# Nanobody mutations against ribosomal protein uL15

The target is a uL15 family protein of the large ribosomal subunit from Enterobacteriaceae, possibly just one domain of it. The site combines a helical surface with a neighbouring loop, offering small hydrophobic side chains, exposed backbone and a few charges. All structures and binding outcomes here are computed estimates, not measurements.

Target sequence: FKSLTLKYNAEITLSDLQGLAGEEIDVSTLKAVGLVPQLAKSVKVILSGAIERKVTLKGVNATKGAKAAIEAAGGSVA

Starting nanobody: QVQLQESGGGLVQAGGSLRLSCAASGTISSDYTAGWYRQAPGKQREWVAGITIRGRTHYADFVKGRFTISRDNAKNTVFLQMNSLKPEDTAVYYCNRLDARDYDDNAPWGKGTQVTVSS

Folding the sequences together gives this model.
């Protein structure tokens, strides 16, 4: 058994979101494209890189600054 | 450190216009995102408009073409032109700005500028 894996708490960047297809992004989408581990239980977007396109996060968290950048591009964090 | 000052609010009759300014000072970059938010008494702050690093603009659905965000990098200022104002637009308006070279996830909000729309 492996108890120390950080696979449960994944982080992705604004640039990661910029490169994805589709407007609505959830944990399943992120697992399907390989940005987060299959065991991930929480995902957080951090303030790194840039985003220019609209994304709507569903069940995906963001830091204060990442949320502001997502909103500036017309997106939202649900 | 970037410091922000909102201005341009005031009292206006319904149907009127105001132009809000968000002046930046301190260490600043030409590469930034910016946004306008508002908060009415007893309500949560809500996003109004945004402009991305490449200059693309976006608006909340309630804006319905009445507001325009813009920026003038020579003046280090972001604007919100508000037309066809309604009493429900009454709120304190805040700007924020995220400079690409000096991202600060803990940057504070400014004091805001009061907009009051009377019927």
């Amino acid at each position: 058994f492996k108890s120390l894996t950080l696979k449960y708490n994944a982080e992705i960047t604004l640039s990661d979101l910029q490169g994805l297809a589709g407007e609505e992004i959830d944990v399943s989408t992120l697992k399907a494209v390989g940005l987060v581990p299959q065991l991930a239980k929480s995902v957080k977007v951090i303030l790194s890189g840039a985003i220019e396109r609209k994304v709507t996060l569903k069940g995906v968290n963001a830091t204060k600054g990442a949320k502001a950048a997502i909103e500036a591009a017309g997106g939202s964090v649900a | 450190q970037v410091q922000l000052q909102e201005s341009g609010g005031g009292l206006v009759q319904a149907g009127g216009s105001l132009r809000l300014s968000c002046a930046a000072s301190g260490t600043i970059s030409s590469d930034y995102t910016a946004g306008w938010y508002r908060q009415a008494p007893g309500k949560q702050r809500e996003w109004v408009a945004g402009i991305t690093i490449r200059g693309r603009t976006h608006y909340a659905d309630f804006v319905k073409g009445r507001f325009t965000i813009s920026r003038d990098n020579a003046k280090n200022t972001v604007f919100l032109q508000m037309n066809s104002l309604k009493p429900e637009d009454t709120a304190v308006y805040y700007c924020n700005r995220l400079d690409a070279r000096d991202y600060d996830d803990n940057a504070p909000w400014g004091k805001g500028t009061q907009v009051t729309v009377s019927s």

Numbering is sequential along each chain, not by an antibody scheme. The nanobody's framework residues Tyr37 and Trp47 hydrogen-bond to target Glu71. CDR2 meets target Glu52 and Ala73, while CDR3 lies over Leu47 and the helix around Gly65. Each step mutates the best design so far and is judged against it.

## Step 1: I51F and A107V

Binder Ile51 in CDR2 only grazes target Ala72, and Ala107 in CDR3 has no steady contact. Together the mutations give a predicted gain and are kept. Phe51 remains marginal, while Val107 rests against target Lys64. Valine's extra carbons may reach the lysine's aliphatic stem, though neither mutation is tested alone.

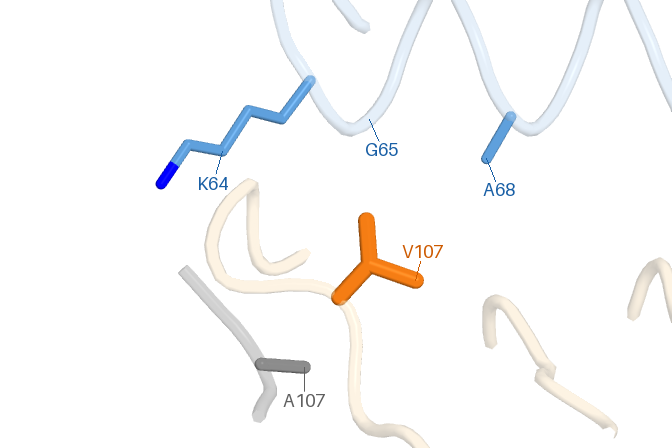
A107V beside target Lys64, Gly65 and Ala68, with the old side chain gray, the new one orange and target residues blue. Dashes in these pictures mark polar contacts in a single prediction; the text goes by what most predictions agree on, which may be fewer bonds.

## Step 2: I53A, H58Y, L98V and A100Y

In CDR2, Ile53 bonds through its backbone to target Glu52, and His58 lies against Ala73 and Gly74, hydrogen-bonding to the Ala73 backbone. In CDR3, Leu98 covers target Leu47, Gly65, Ala68 and Ala69, while Ala100 has no steady partner.

Predicted binding is improved, and all four carry forward. Ala53 retains its bond, Tyr58 shifts its hydrogen bond to the target's Glu52 backbone, and Val98 gives up Ala69. Tyr100 spreads across target Leu14, Leu47, Ala50 and Ala69 and bonds to the Ile51 backbone. Binder Asp104 also engages Leu47 and Thr63, while Tyr103 leaves Ser48. Covering a hydrophobic patch with a ring plausibly helps, but the credit belongs to the group.

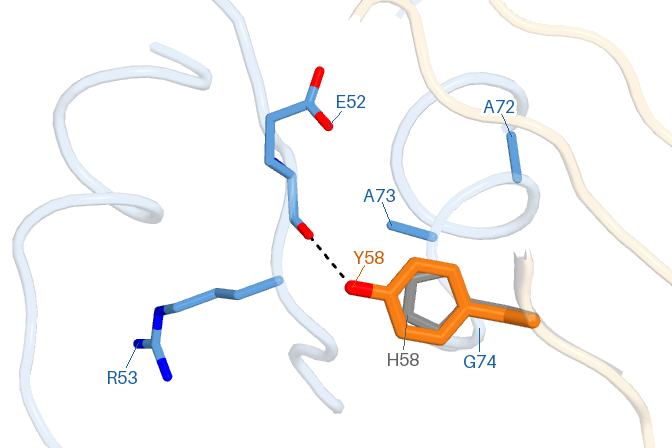
H58Y with target Glu52, Ala73 and Gly74.

## Step 3: A34S and D104S

Ala34 in CDR1 brushes target Ala72. Asp104 contacts target Leu47 and Thr63, hydrogen-bonding to Thr63 and the Leu47 and Gly65 backbones. The pair brings a predicted gain and is adopted.

Ser34 stays peripheral, Ser104 makes no steady contact, and binder Thr33 loses Ala69. However, binder Asp105 gains contact with target Lys64, including a bond to its backbone, and Val107 reaches Ala68. The neighbouring aspartates may have been competing for the same polar spot.

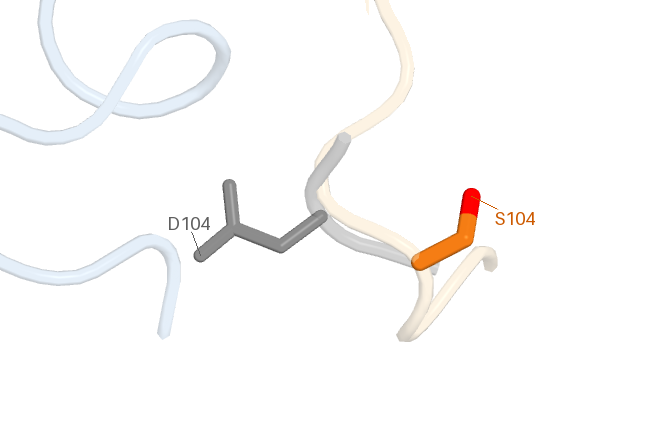
D104S, with the old binder laid onto the new pose and no target residue close enough to draw.

## Step 4: S34L and V107Y

Ser34 lies at the margin of target Ala72, and Val107 sits against Lys64 and Ala68. The result is a large predicted loss, so both mutations are dropped. The variant cannot be placed reliably on the target. Both side chains grow, and either could crowd its surroundings.

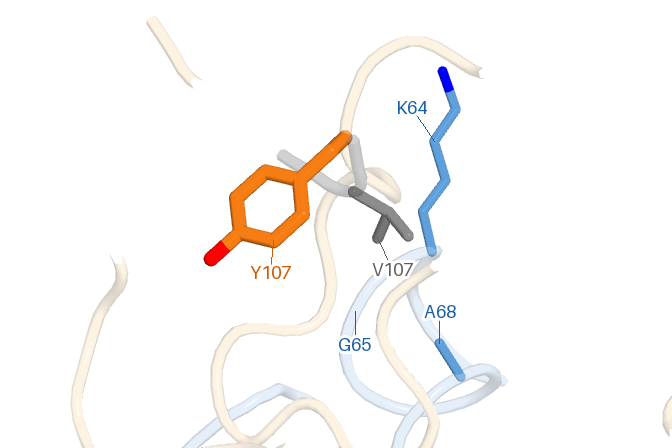
V107Y laid onto the earlier pose, near target Lys64, Gly65 and Ala68.

## Step 5: R54V and R56Q

Both CDR2 arginines lie against target Glu52, and Arg54 also bonds to it through its own backbone. Predicted binding is sharply reduced, and the arginines stay. Val54 preserves both interactions, while Gln56 hardly reaches the glutamate. Removing positive charge beside an acidic residue is a likely cost.

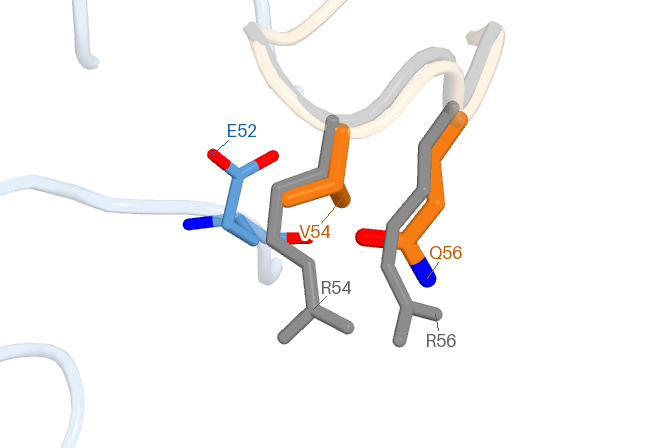
R54V and R56Q beside target Glu52.

## Step 6: R54I and D102N

Arg54 is again replaced at target Glu52, this time along with Asp102, which skims Leu47. A large predicted loss rules the pair out. Ile54 keeps the Glu52 contacts, but Asn102 has no steady partner, Val98 loses target Gly65, and Tyr100 loses its bond to Ile51. Either the missing positive charge or the loosened CDR3 could be responsible.

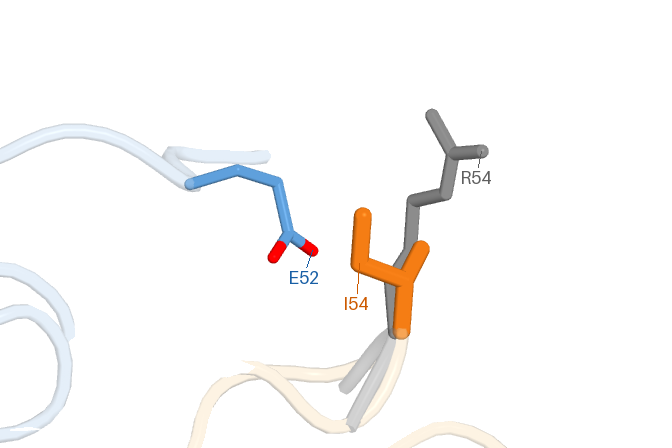
R54I beside target Glu52.

## Step 7: T52W and Y58E

Binder Thr52 hydrogen-bonds to target Glu52 and touches Ala73. Tyr58 bonds to the Glu52 backbone and covers Ala73 and Gly74. Predicted binding is greatly reduced, and neither mutation is kept. No dependable binding arrangement emerges. Tryptophan may be too large here, and the new glutamate may repel target Glu52.

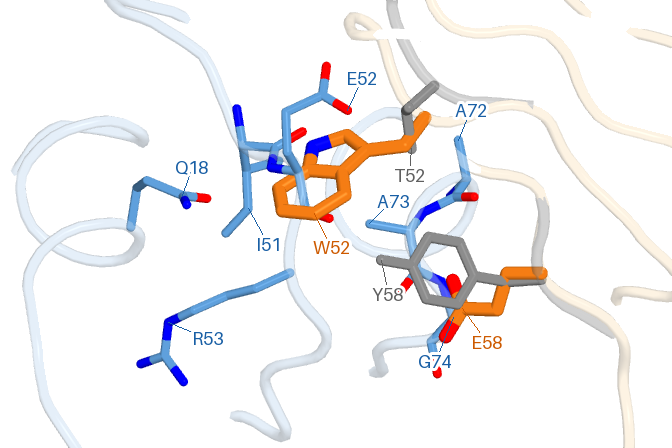
T52W and Y58E laid onto the earlier pose, near target Glu52, Ala73 and Gly74.

## Step 8: T52H and A53Y

Binder Thr52 and Ala53 both hydrogen-bond to target Glu52, the latter through its backbone. This pair is discarded after a large predicted loss, with its placement unresolved. Position 53 has already accommodated isoleucine, but adjacent rings may keep CDR2 from approaching the target loop.

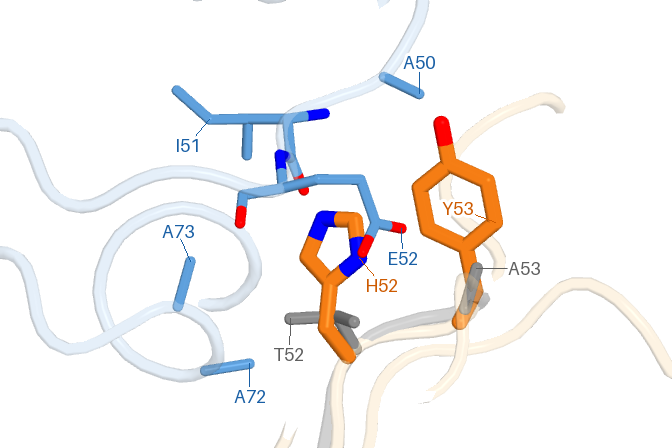
T52H and A53Y laid onto the earlier pose, near target Ile51, Glu52 and Ala73.

## Step 9: Y58K and Y100E

Tyr58 covers target Ala73 and Gly74, Tyr100 covers the patch around Leu14 and Leu47, and each bonds to the target loop's backbone. Predicted binding is much reduced, so the tyrosines remain. The model finds no convincing fit, perhaps because charged side chains are poor substitutes for rings on these largely nonpolar surfaces.

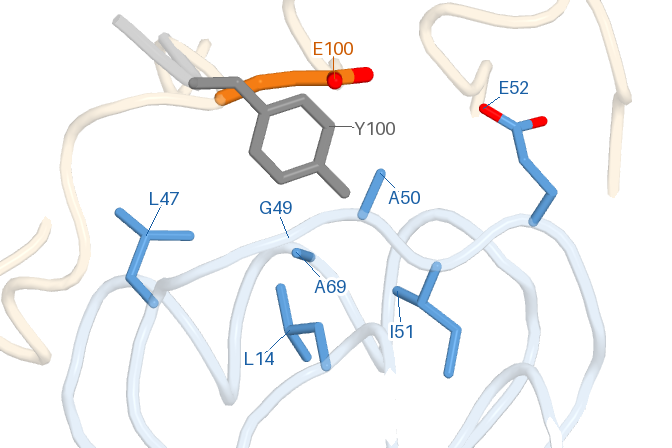
Y100E laid onto the earlier pose, near target Leu14, Leu47, Ile51 and Ala69.

## Step 10: T52S, Y58R, Y100F and V107L

Binder Thr52 and Tyr58 hold target Glu52 and Ala73, Tyr100 bonds to the Ile51 backbone, and Val107 touches Lys64 and Ala68. The set produces a large predicted loss and is rejected. Its position on the target is uncertain. Phenylalanine lacks tyrosine's hydroxyl and arginine replaces a ring, but the conservative changes cannot be judged separately from Y58R.

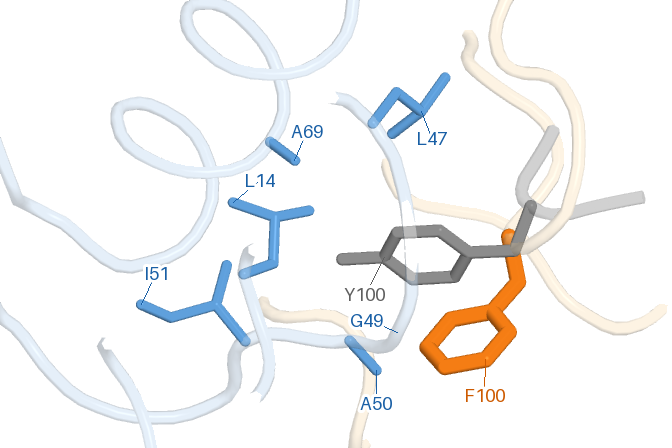
Y100F laid onto the earlier pose, near target Leu14, Leu47, Ile51 and Ala69.

## Step 11: F51I and Y103N

Binder Phe51 only brushes target Ala72, and Tyr103 now has no steady contact. Predicted binding is improved, making this the best design so far. The restored Ile51 is still marginal, and Asn103 finds no steady partner. Elsewhere, Thr33 regains target Ala69 and Tyr100 adds Gly49. Any benefit seems indirect, possibly through how the loops settle.

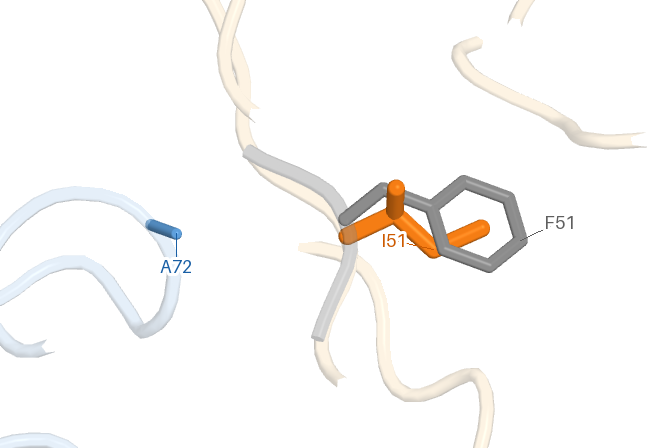
F51I beside target Ala72.

## Step 12: S34I and R54G

Ser34 grazes target Ala72, while Arg54 lies along Glu52 and bonds to it. The variant suffers a large predicted loss and is set aside, with no trustworthy model of the complex. Isoleucine may crowd position 34, as suspected for leucine, while glycine removes a charge and could make CDR2 floppier.

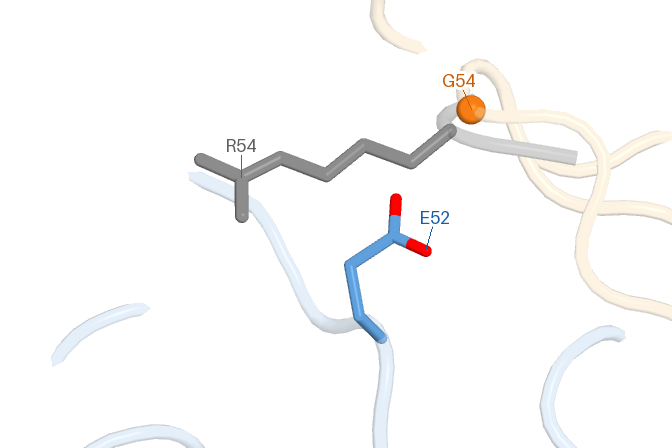
R54G laid onto the earlier pose, beside target Glu52.

## Step 13: Y58D and V107E

Tyr58 meets target Glu52, Ala73 and Gly74, and Val107 meets Lys64 and Ala68. With acids at both positions, predicted binding is strongly reduced, and the mutations are abandoned. The docking is too uncertain to assign contacts. Any attraction between binder Glu107 and target Lys64 apparently cannot offset the lost packing or an acid near Glu52.

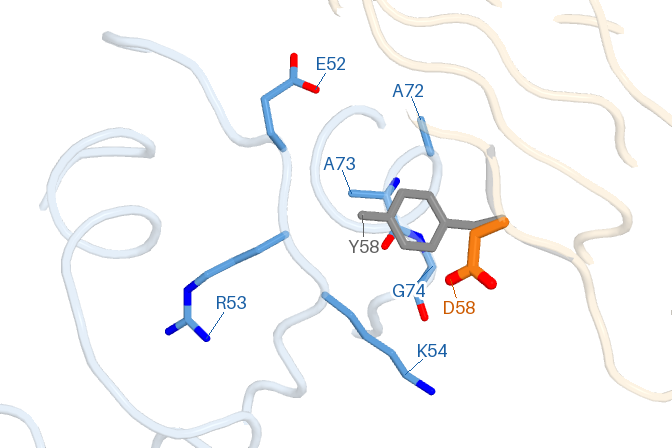
Y58D laid onto the earlier pose, near target Glu52, Ala73 and Gly74.

## Step 14: V98E and Y100H

Val98 rests on target Leu47, Gly65 and Ala68, next to Tyr100's broad patch. A large predicted loss leaves the best design so far in place. The nanobody adopts a different pose: Glu98 hydrogen-bonds to target Thr63 and the Lys64 and Gly65 backbones, while His100 only skims Glu11, Lys44, Ile46 and Thr63. The new acid may be drawn to the spot that binder Asp105 occupied, at the expense of hydrophobic packing.

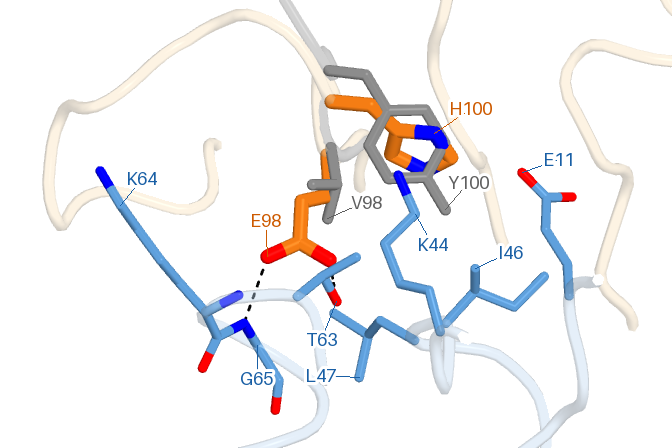
V98E and Y100H with target Glu11, Leu47, Thr63, Lys64 and Gly65, the old binder laid onto the new pose.

## Step 15: N96I and Y100H

Asn96 makes only glancing contact with target Ala68, whereas Tyr100 spans Leu14, Leu47, Gly49, Ala50 and Ala69 and bonds to Ile51. Predicted binding is far lower, and the pair is not retained. Ile96 stays marginal, His100 keeps only Ala50, and Thr33 loses Ala69. The smaller, more polar ring probably cannot cover the patch, although I96 may also contribute.

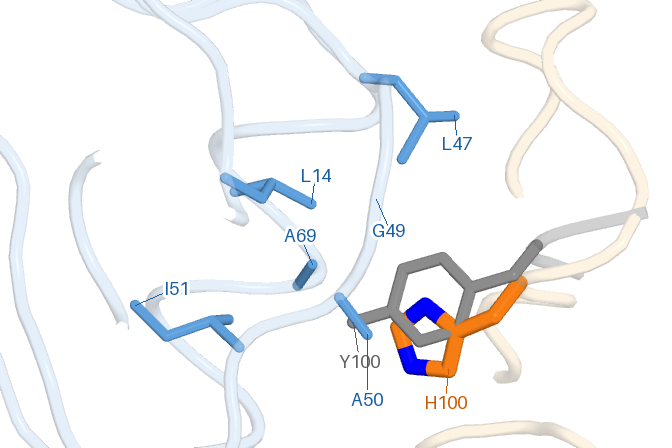
Y100H with target Leu14, Leu47, Ala50, Ile51 and Ala69.

## Step 16: Y58I and D105E

Tyr58 bonds to the target's Glu52 backbone, and Asp105 bonds to Thr63 and the Lys64 and Gly65 backbones. These mutations cause a large predicted loss and are dropped. Ile58 still covers Ala73 and Gly74 but loses the hydrogen bond. Glu105 keeps Thr63 and Gly65 while trading Lys64 for Leu47, and Arg56 gains bonds to the target's Glu52 and Ala73 backbones. The new bonds do not compensate, suggesting that the original geometry matters.

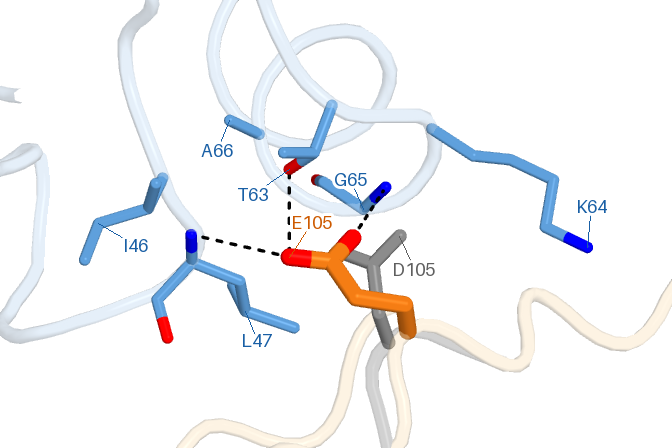
D105E with target Leu47, Thr63, Lys64 and Gly65.

## What the predictions favor

The best design overall comes from step 11 and carries A34S, I53A, H58Y, L98V, A100Y, Y103N, D104S and A107V. Its predicted binding is greatly improved over the start, with a confidently modelled interface.

Final nanobody: QVQLQESGGGLVQAGGSLRLSCAASGTISSDYTSGWYRQAPGKQREWVAGITARGRTYYADFVKGRFTISRDNAKNTVFLQMNSLKPEDTAVYYCNRVDYRDNSDNVPWGKGTQVTVSS

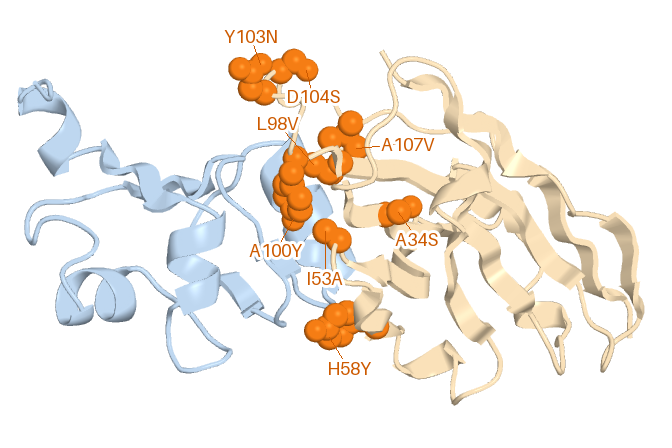
The final complex, with the target pale blue, the binder pale orange and side chains that differ from the start as orange spheres.

Because mutations always come in groups, preferences at single positions are inferences. In CDR3, the predictions favor Tyr100 across the target's Leu14 and Leu47 patch, compact hydrophobic valines at 98 and 107 against the helix, and Asp105 at Thr63 and the adjoining backbone, with no acid at 104.

Around target Glu52 and Ala73, they favor a small hydrogen-bonding Thr52, a Tyr58 that both packs and bonds, and positive charge from Arg54 and Arg56. Binder Thr33 covers target Ala69 and Ala72. Framework Tyr37 and Trp47 hold Glu71, though alternatives at these three positions are untested.

The predictions argue against bulky residues at binder positions 34 and 52, anything larger than valine at 107, charges at 58, 98, 100 or 107, histidine at 100, and loss of the positive charge facing target Glu52.